# Reading a nanobody interface with a secondary thiamine-phosphate synthase

The target is a bacterial secondary thiamine-phosphate synthase enzyme.

Target sequence: MQTLRVTTERHEEMVDITSEVRRAVRDNDWRDGALLVYCPHTTAAITVNEGADPDVQRDILTTLRRLVPLEGDYRHSEGNSDAHVKSSLTGCGQLVVVADGEVKLGTWQHVYFCEFDGPRSRNVWLQFLPGGA

Starting nanobody, numbered sequentially along the chain: QVQLVESGGGLVQAGGTLKLSCAASGSISIFYIMAWYRQAPGKQRELVASIYKKGRTNYADSVKGRFTISKDNAENTLYLRMNSLKPEDTAVYYCKATYITPYVYEEYWGQGTQVTVSS

Structure prediction before any mutation:
């Protein structure tokens, strides 16, 4: 397992971690299998989505903010229940295909660390699952 | 348009204390988060501490236990009390305020105040 550090600078943002993931695959010589990209934080998430148009990330964040209001009839004492809900809706982990020593993503796909309660210093866990053959 | 003005910086000996202030031109009760950032010469700006509208605080590991963020809604002022200062704390310190609604996401920055910690 390898740990990446991600520093987030805004309360809500999507940080493109694709290059760091690719570097980890190269540096560890992970050849063929699946890579679990895992967010061990309950107020952040991992998603794979379009990287070519920054309006996609803006639209995702704006829409999530409207669906899960920052303020509401929440009981959590820390006052960040919206971030917890957004984390559960988005998901804490993604499996990424690794073949021939490379991360396999579609043309538009990037791996994002989604911050819902920043700014923070955060961790991402990269766990390689080797293929059976 | 909200203006933020930092004050209280200066030269202090290592181990000393400073209190920074960030005066806002309008009500600070509307901001979801306020924060202090710092930037040393040749380095990227980094978060020091943040405080949410309802009082929750967060601190960078490098300042935990030494710095305290607070705010006074009546005086429209954000504070940073810095104890046990080290030369590594030398930087320009910036105030940031973030206004968030379902439809608006805006950040406001101050112009900064210099803190210099001599050995």
């Amino acid at each position: 397992m390898q740990t990446l550090r991600v520093t987030t600078e805004r309360h809500e943002e999507m940080v493109d971690i694709t290059s760091e993931v690719r570097r980890a695959v190269r540096d560890n010589d992970w050849r063929d299998g699946a890579l679990l990209v895992y967010c061990p934080h309950t107020t952040a998430a991992i998603t794979v989505n379009e990287g070519a148009d920054p309006d996609v990330q803006r639209d995702i964040l704006t829409t999530l903010r409207r669906l899960v209001p920052l303020e509401g009839d929440y009981r959590h004492s820390e006052g960040n229940s919206d971030a917890h809900v957004k984390s559960s809706l988005t998901g804490c982990g993604q499996l990424v295909v690794v073949a021939d020593g490379e991360v396999k993503l579609g043309t538009w796909q990037h791996v994002y660390f989604c911050e819902f309660d920043g700014p923070r210093s955060r961790n991402v866990w990269l766990q390689f699952l080797p293929g059976g053959a | 348009q909200v203006q933020l003005v930092e004050s209280g910086g200066g030269l202090v000996q290592a181990g000393g204390t400073l209190k920074l202030s960030c005066a806002a031109s309008g009500s600070i009760s509307i901001f979801y988060i306020m924060a202090w950032y710092r930037q040393a010469p040749g380095k990227q700006r980094e978060l020091v501490a943040s405080i949410y509208k309802k009082g929750r605080t967060n601190y960078a590991d490098s300042v935990k236990g030494r710095f305290t963020i607070s705010k006074d809604n009546a005086e429209n002022t954000l504070y940073l009390r810095m104890n046990s200062l080290k030369p590594e704390d030398t930087a320009v310190y910036y105030c940031k305020a973030t206004y968030i609604t379902p439809y608006v996401y805006e950040e406001y920055w101050g112009q900064g105040t210099q803190v210099t910690v001599s050995s």

All structures and binding effects here are computed predictions, not laboratory measurements.

## R56K, N58Y and T101Q

The binder's R56, in CDR2, contacts the target's E78 and N80 and forms a salt bridge with D117. N58 only grazes target R120, and T101, in CDR3, target R65. With these three mutations, how would the binder fare against the starting design?

Result: Likely worse, so the starting design remains the current lead. Y58 rests against target R120 and Q101 still only grazes R65. K56 pairs with target E78 but loses D117 and N80, perhaps because lysine cannot span as many partners as arginine's broad guanidinium group.

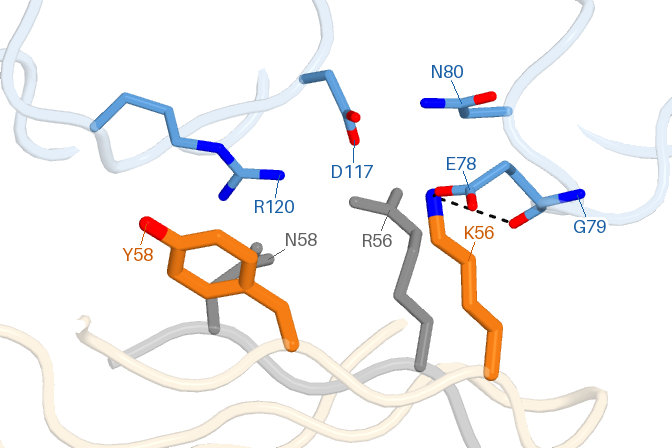
R56K and N58Y near target E78, D117 and R120, with old side chains gray, new ones orange and target residues blue. Dashes in these pictures mark polar contacts in a single prediction; the description keeps to bonds found in a majority of the models.

## Y52W, Y103F and Y105S

The binder's Y52 touches target H11 and hydrogen-bonds to D117 and G118. In CDR3, Y103 lies against target R66, while Y105 contacts R10 and R65 and hydrogen-bonds to the backbone of H11 and E12. Do these mutations raise binding?

Result: They don't; predicted binding falls sharply, and no reliable complex emerges. Serine is probably too short to replace Y105, though any of the three changes could contribute.

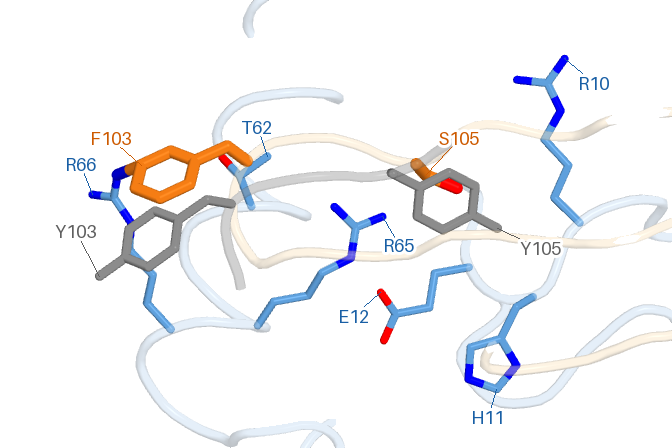
Y105S and Y103F near target R10, H11, E12 and R66.

## Y32H, Y52K and Y103T

The binder's Y32, in CDR1, sits against target H11 and L70. Y52 bonds to target D117, and Y103 touches R66. Could this variant grip more tightly?

Result: No, the predicted hold stays similar, and the lead is unchanged. H32 keeps only target L70 and T103 hardly reaches R66, but K52 forms a salt bridge with D117. Gains may offset losses; evidently neither Y52 nor Y103 is indispensable in the model.

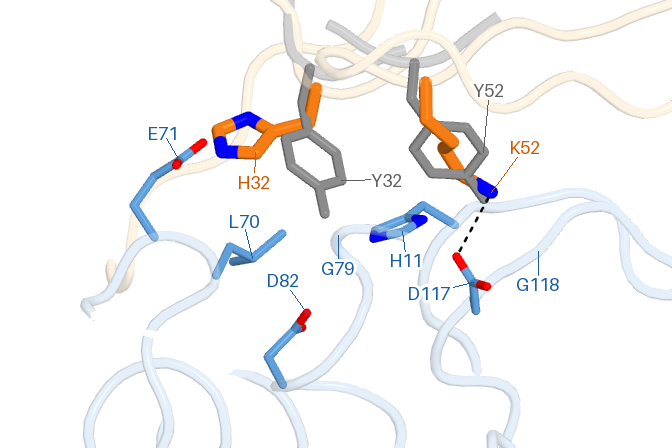
Y32H and Y52K near target H11, L70 and D117.

## Y32L, Y105G and E107G

The binder's Y32 and Y105 both engage target H11, and E107 forms a salt bridge with target R10. Suppose we claim this variant beats the current lead. Do you agree?

Result: Disagree; it is predicted to bind far worse, with no dependable placement on the target. Two glycines remove the side chains holding target R10 and may also make CDR3 floppier.

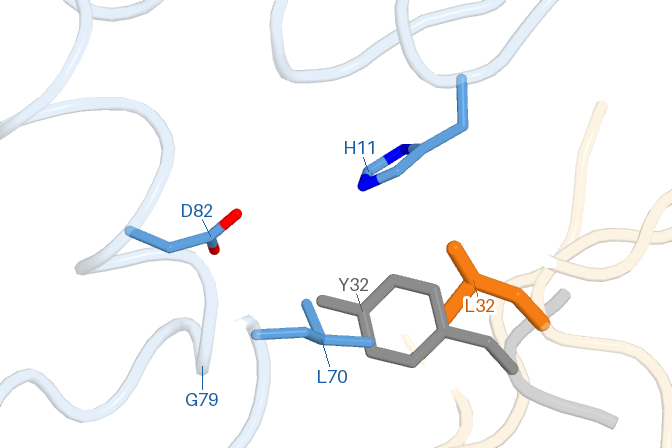
Y32L near target H11 and L70.

## Y52H, I100S and Y105D

The binder's Y52, I100 and Y105 all meet target H11, and I100 also lies against L70. How would this variant compare with the current lead?

Result: Likely far worse; the model finds no convincing arrangement. Small polar residues give up nonpolar surface, and D105 would put a negative charge near target E12, both plausible costs.

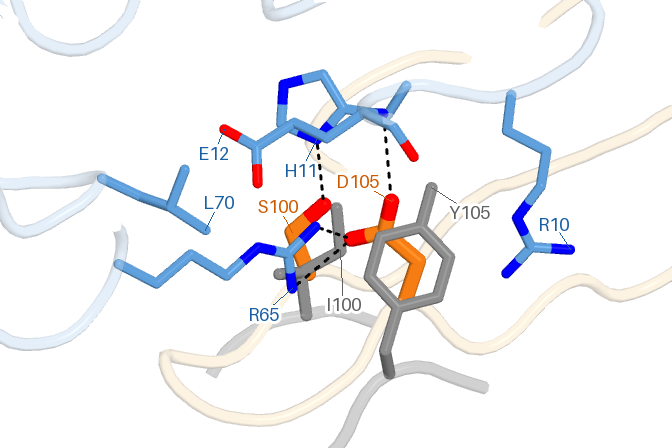
Y105D and I100S near target H11, E12 and L70.

## I33T, N58Y and P102Q

The binder's I33 touches target H11, N58 skims R120, and P102 lies against R66, hydrogen-bonding to it through its own backbone. Does binding rise?

Result: It doesn't; predicted binding is flat, and the lead stands. Y58 contacts target R120 and bonds to the S121 backbone, while Q102 retains R66. However, T33 scarcely reaches target H11, and binder Y52 loses H11 and its bond to the D117 side chain, possibly cancelling the gain.

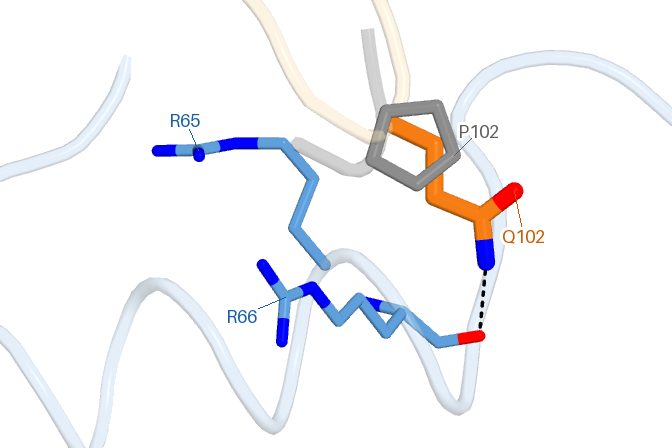
P102Q near target R65 and R66.

## Y32W and P102T

The binder's Y32 covers target H11 and L70, while P102 meets the target helix at R66. Could these two mutations tighten the hold?

Result: Yes, a tighter hold is predicted, and this variant becomes the current lead. W32 hydrogen-bonds to target H11 and extends its contact to E71. The backbones of binder T101 and T102 now bond to target R65, and Y103 shifts onto T62. The larger ring may cover its patch better, and removing proline may let CDR3 resettle; we cannot separate the two.

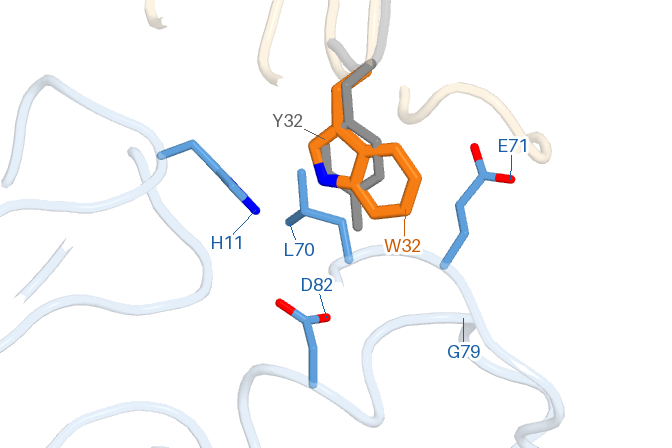
Y32W near target H11, L70 and E71.

## S50V, Y52H and T98S

The binder's S50 and T98 make no lasting target contact, whereas Y52 touches H11 and hydrogen-bonds to D117 and G118. Is it fair to claim that this variant beats the current lead?

Result: Yes, it is predicted to bind better and takes over as lead. V50 settles against target P119, a nonpolar match that may explain the gain. H52 gives up tyrosine's bonds and only brushes target G79, and S98 has no steady partner, so the contacts reveal no direct benefit from either.

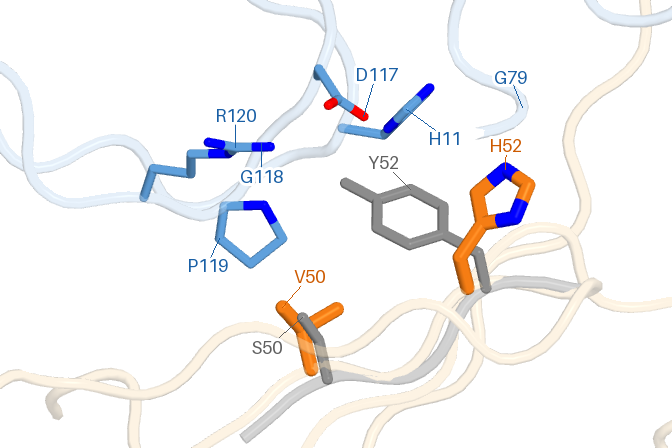
Y52H and S50V near target G79, D117 and P119.

## W32K, H52R and E107D

The binder's W32 spans target H11, L70 and E71, H52 brushes G79, and E107 pairs with R10. How would this variant fare?

Result: Likely on par with the current lead, which stays. K32 and R52 form salt bridges with target E71 and D117, respectively, and D107 keeps R10. Yet binder K53 loses target E71, and R52 sits near the positive R120. Exchanged partners and repulsion may leave no net gain.

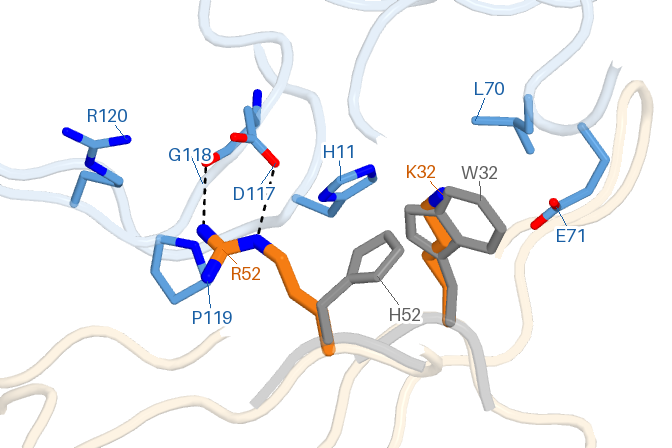
W32K and H52R near target H11, E71, D117 and R120.

## I33V, N58W and E107D

The binder's I33 touches target H11, N58 hardly reaches R120, and E107 lies along R10 in a salt bridge. Do these mutations strengthen binding?

Result: They do in the prediction, giving a new lead. V33 and D107 keep their partners, while W58 lies across target R120 and S121. Binder Y37, L47 and H52 add contacts with target E9, R120 and D117, respectively. A broad ring against arginine is a plausible contributor, although tyrosine here brought no net gain in its two variants.

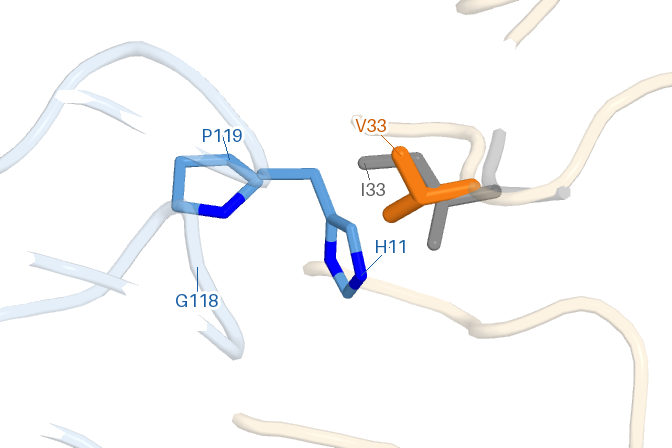
I33V near target H11, G118 and P119.

## H52N, T102P and Y105R

The binder's H52 touches target D117, T102 meets R65 and R66, and Y105 contacts R10 and bonds to the H11 and E12 backbone. Could this variant hold on more firmly?

Result: No, a far looser hold is predicted, with no trustworthy docking position. R105 would bring positive charge beside target R10, and proline might undo the CDR3 adjustment.

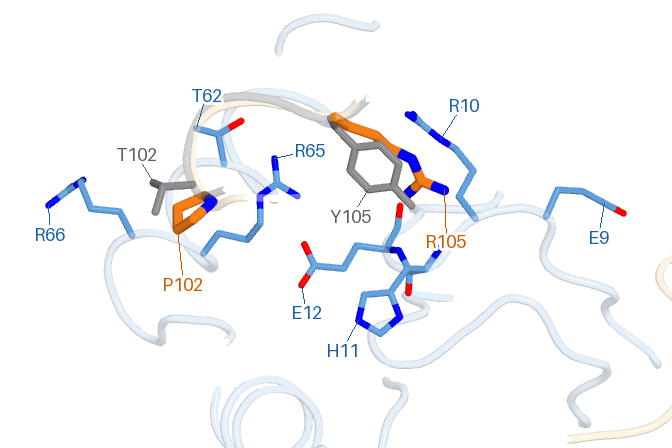
Y105R and T102P near target R10, H11 and R66, with the variant laid onto the earlier design's pose.

## W32Y, W58N and T102P

These mutations restore three starting residues. The binder's W32 covers target H11, L70 and E71, W58 covers R120 and S121, and T102 bonds to R65. Would you agree that this variant outdoes the current lead?

Result: Disagree; it is predicted to bind far worse. Y32 loses target E71 and the H11 hydrogen bond, N58 only skims R120, and both CDR3 backbone bonds to R65 vanish, although P102 bonds to R66. The three replaced residues appear to matter as a group.

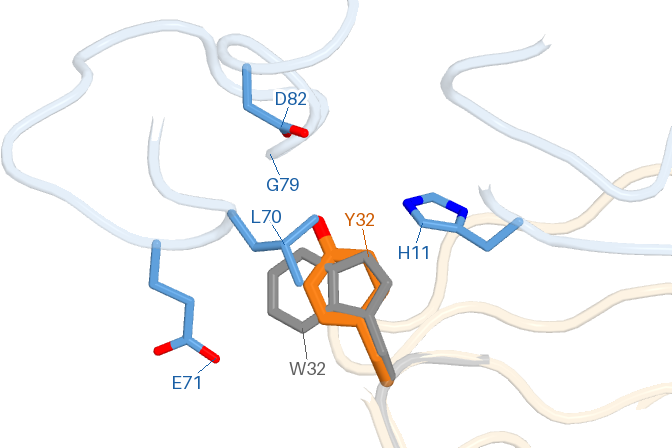
W32Y near target H11, L70 and E71.

## K53E and Y105V

The binder's K53 forms a salt bridge with target E71, and Y105 engages R10, H11 and E12. How would the binder fare with both replaced?

Result: Likely worse than the current lead. E53 has no steady partner, consistent with repulsion from target E71. V105 merely grazes target R65 and has no hydroxyl for the backbone bonds.

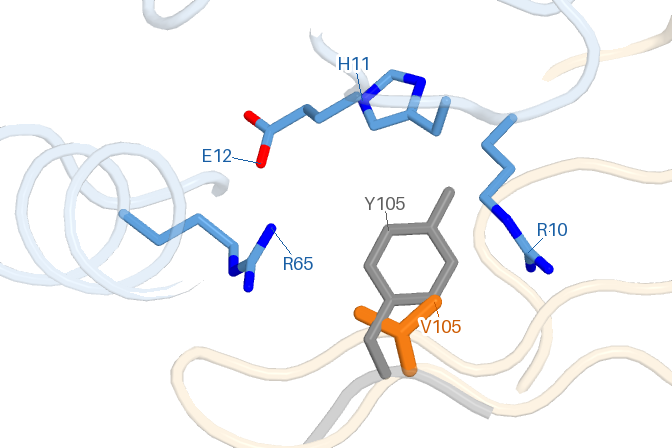
Y105V near target R10, H11, E12 and R65.

## T101I, Y103A and D107Y

The binder's T101 backbone bonds to target R65, Y103 rests on T62, and D107 pairs with R10. Does this combination raise binding?

Result: It doesn't; predicted binding drops steeply. I101 and A103 make only glancing contact with the target helix. Y107 touches and hydrogen-bonds to target R10 but cannot form a salt bridge. Losing helix contacts and charge pairing together may explain the drop.

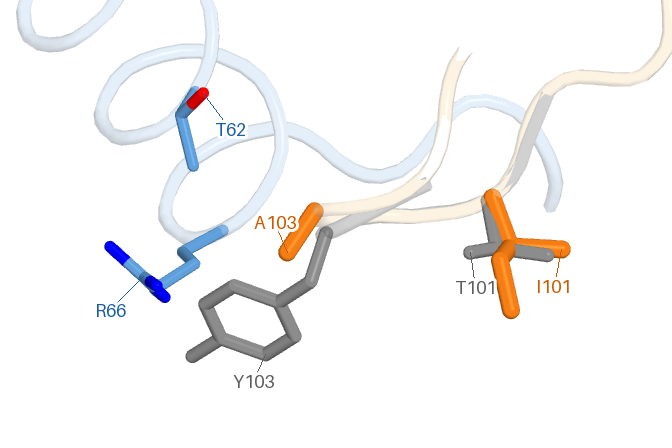
Y103A and T101I near target T62 and R66.

## V50G, I100F and Y105F

The binder's V50 touches target P119, I100 touches H11 and L70, and Y105 bonds to the H11 and E12 backbone. Could these mutations give a tighter hold?

Result: No, the predicted hold is much looser. F100 adds target E12 and R65, but G50 loses P119. F105 still touches target R10 yet loses both backbone bonds, suggesting that tyrosine's hydroxyl matters as well as its ring.

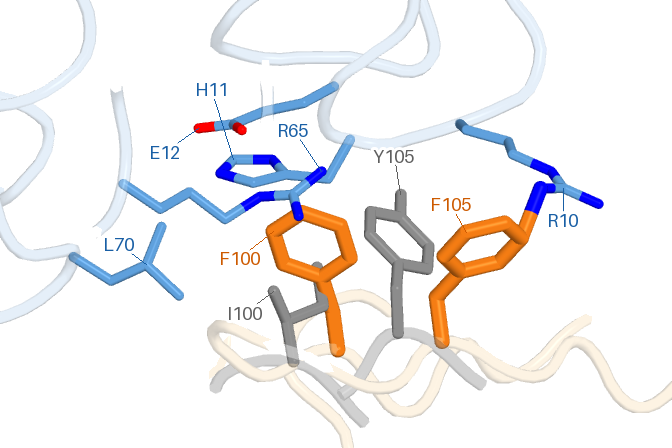
I100F and Y105F near target R10, H11, E12 and L70.

## What does this target want?

The best design carries Y32W, I33V, S50V, Y52H, N58W, T98S, P102T and E107D. It is predicted to bind far better than the start, with a confidently modelled interface.

Final sequence: QVQLVESGGGLVQAGGTLKLSCAASGSISIFWVMAWYRQAPGKQRELVAVIHKKGRTWYADSVKGRFTISKDNAENTLYLRMNSLKPEDTAVYYCKASYITTYVYEDYWGQGTQVTVSS

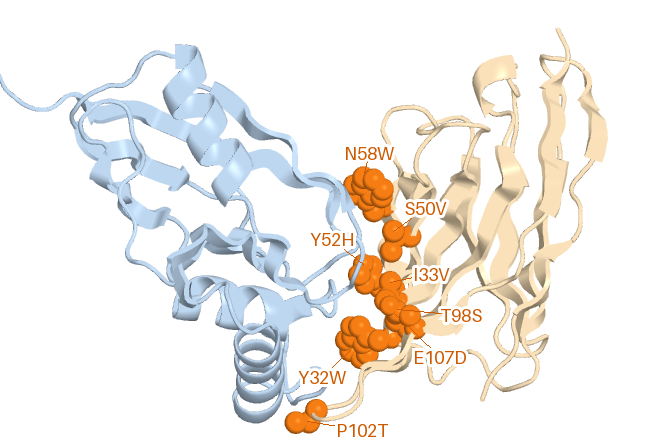
The final complex, with the target pale blue, the binder pale orange and side chains that differ from the start as orange spheres.

Around target H11 and L70, the predictions favor tryptophan at binder position 32 and branched nonpolar residues at 33 and 100. Binder Y105 supplies a ring for target R10 and a hydroxyl for the neighboring backbone. Every variant replacing it fares worse, though none changes it alone.

At target P119 to S121, the predictions favor nonpolar cover from binder L47, V50 and W58, while position 52 tolerates several side chains. Along the target helix, they favor binder T101 and T102 bonding to R65 through their backbones, with Y103 against T62.

They also favor complementary charges: binder K53 for target E71, R56 for E78 and D117, and an acid at 107 for R10. Binder Y37 and K96 hold the target's E9 backbone throughout the best design's interface, but neither is tested by mutation.

The model's results argue against replacing Y105, reversing the charge at 53, or stripping contacting side chains to glycine. Because mutations always arrive together here, each single-position preference remains an inference.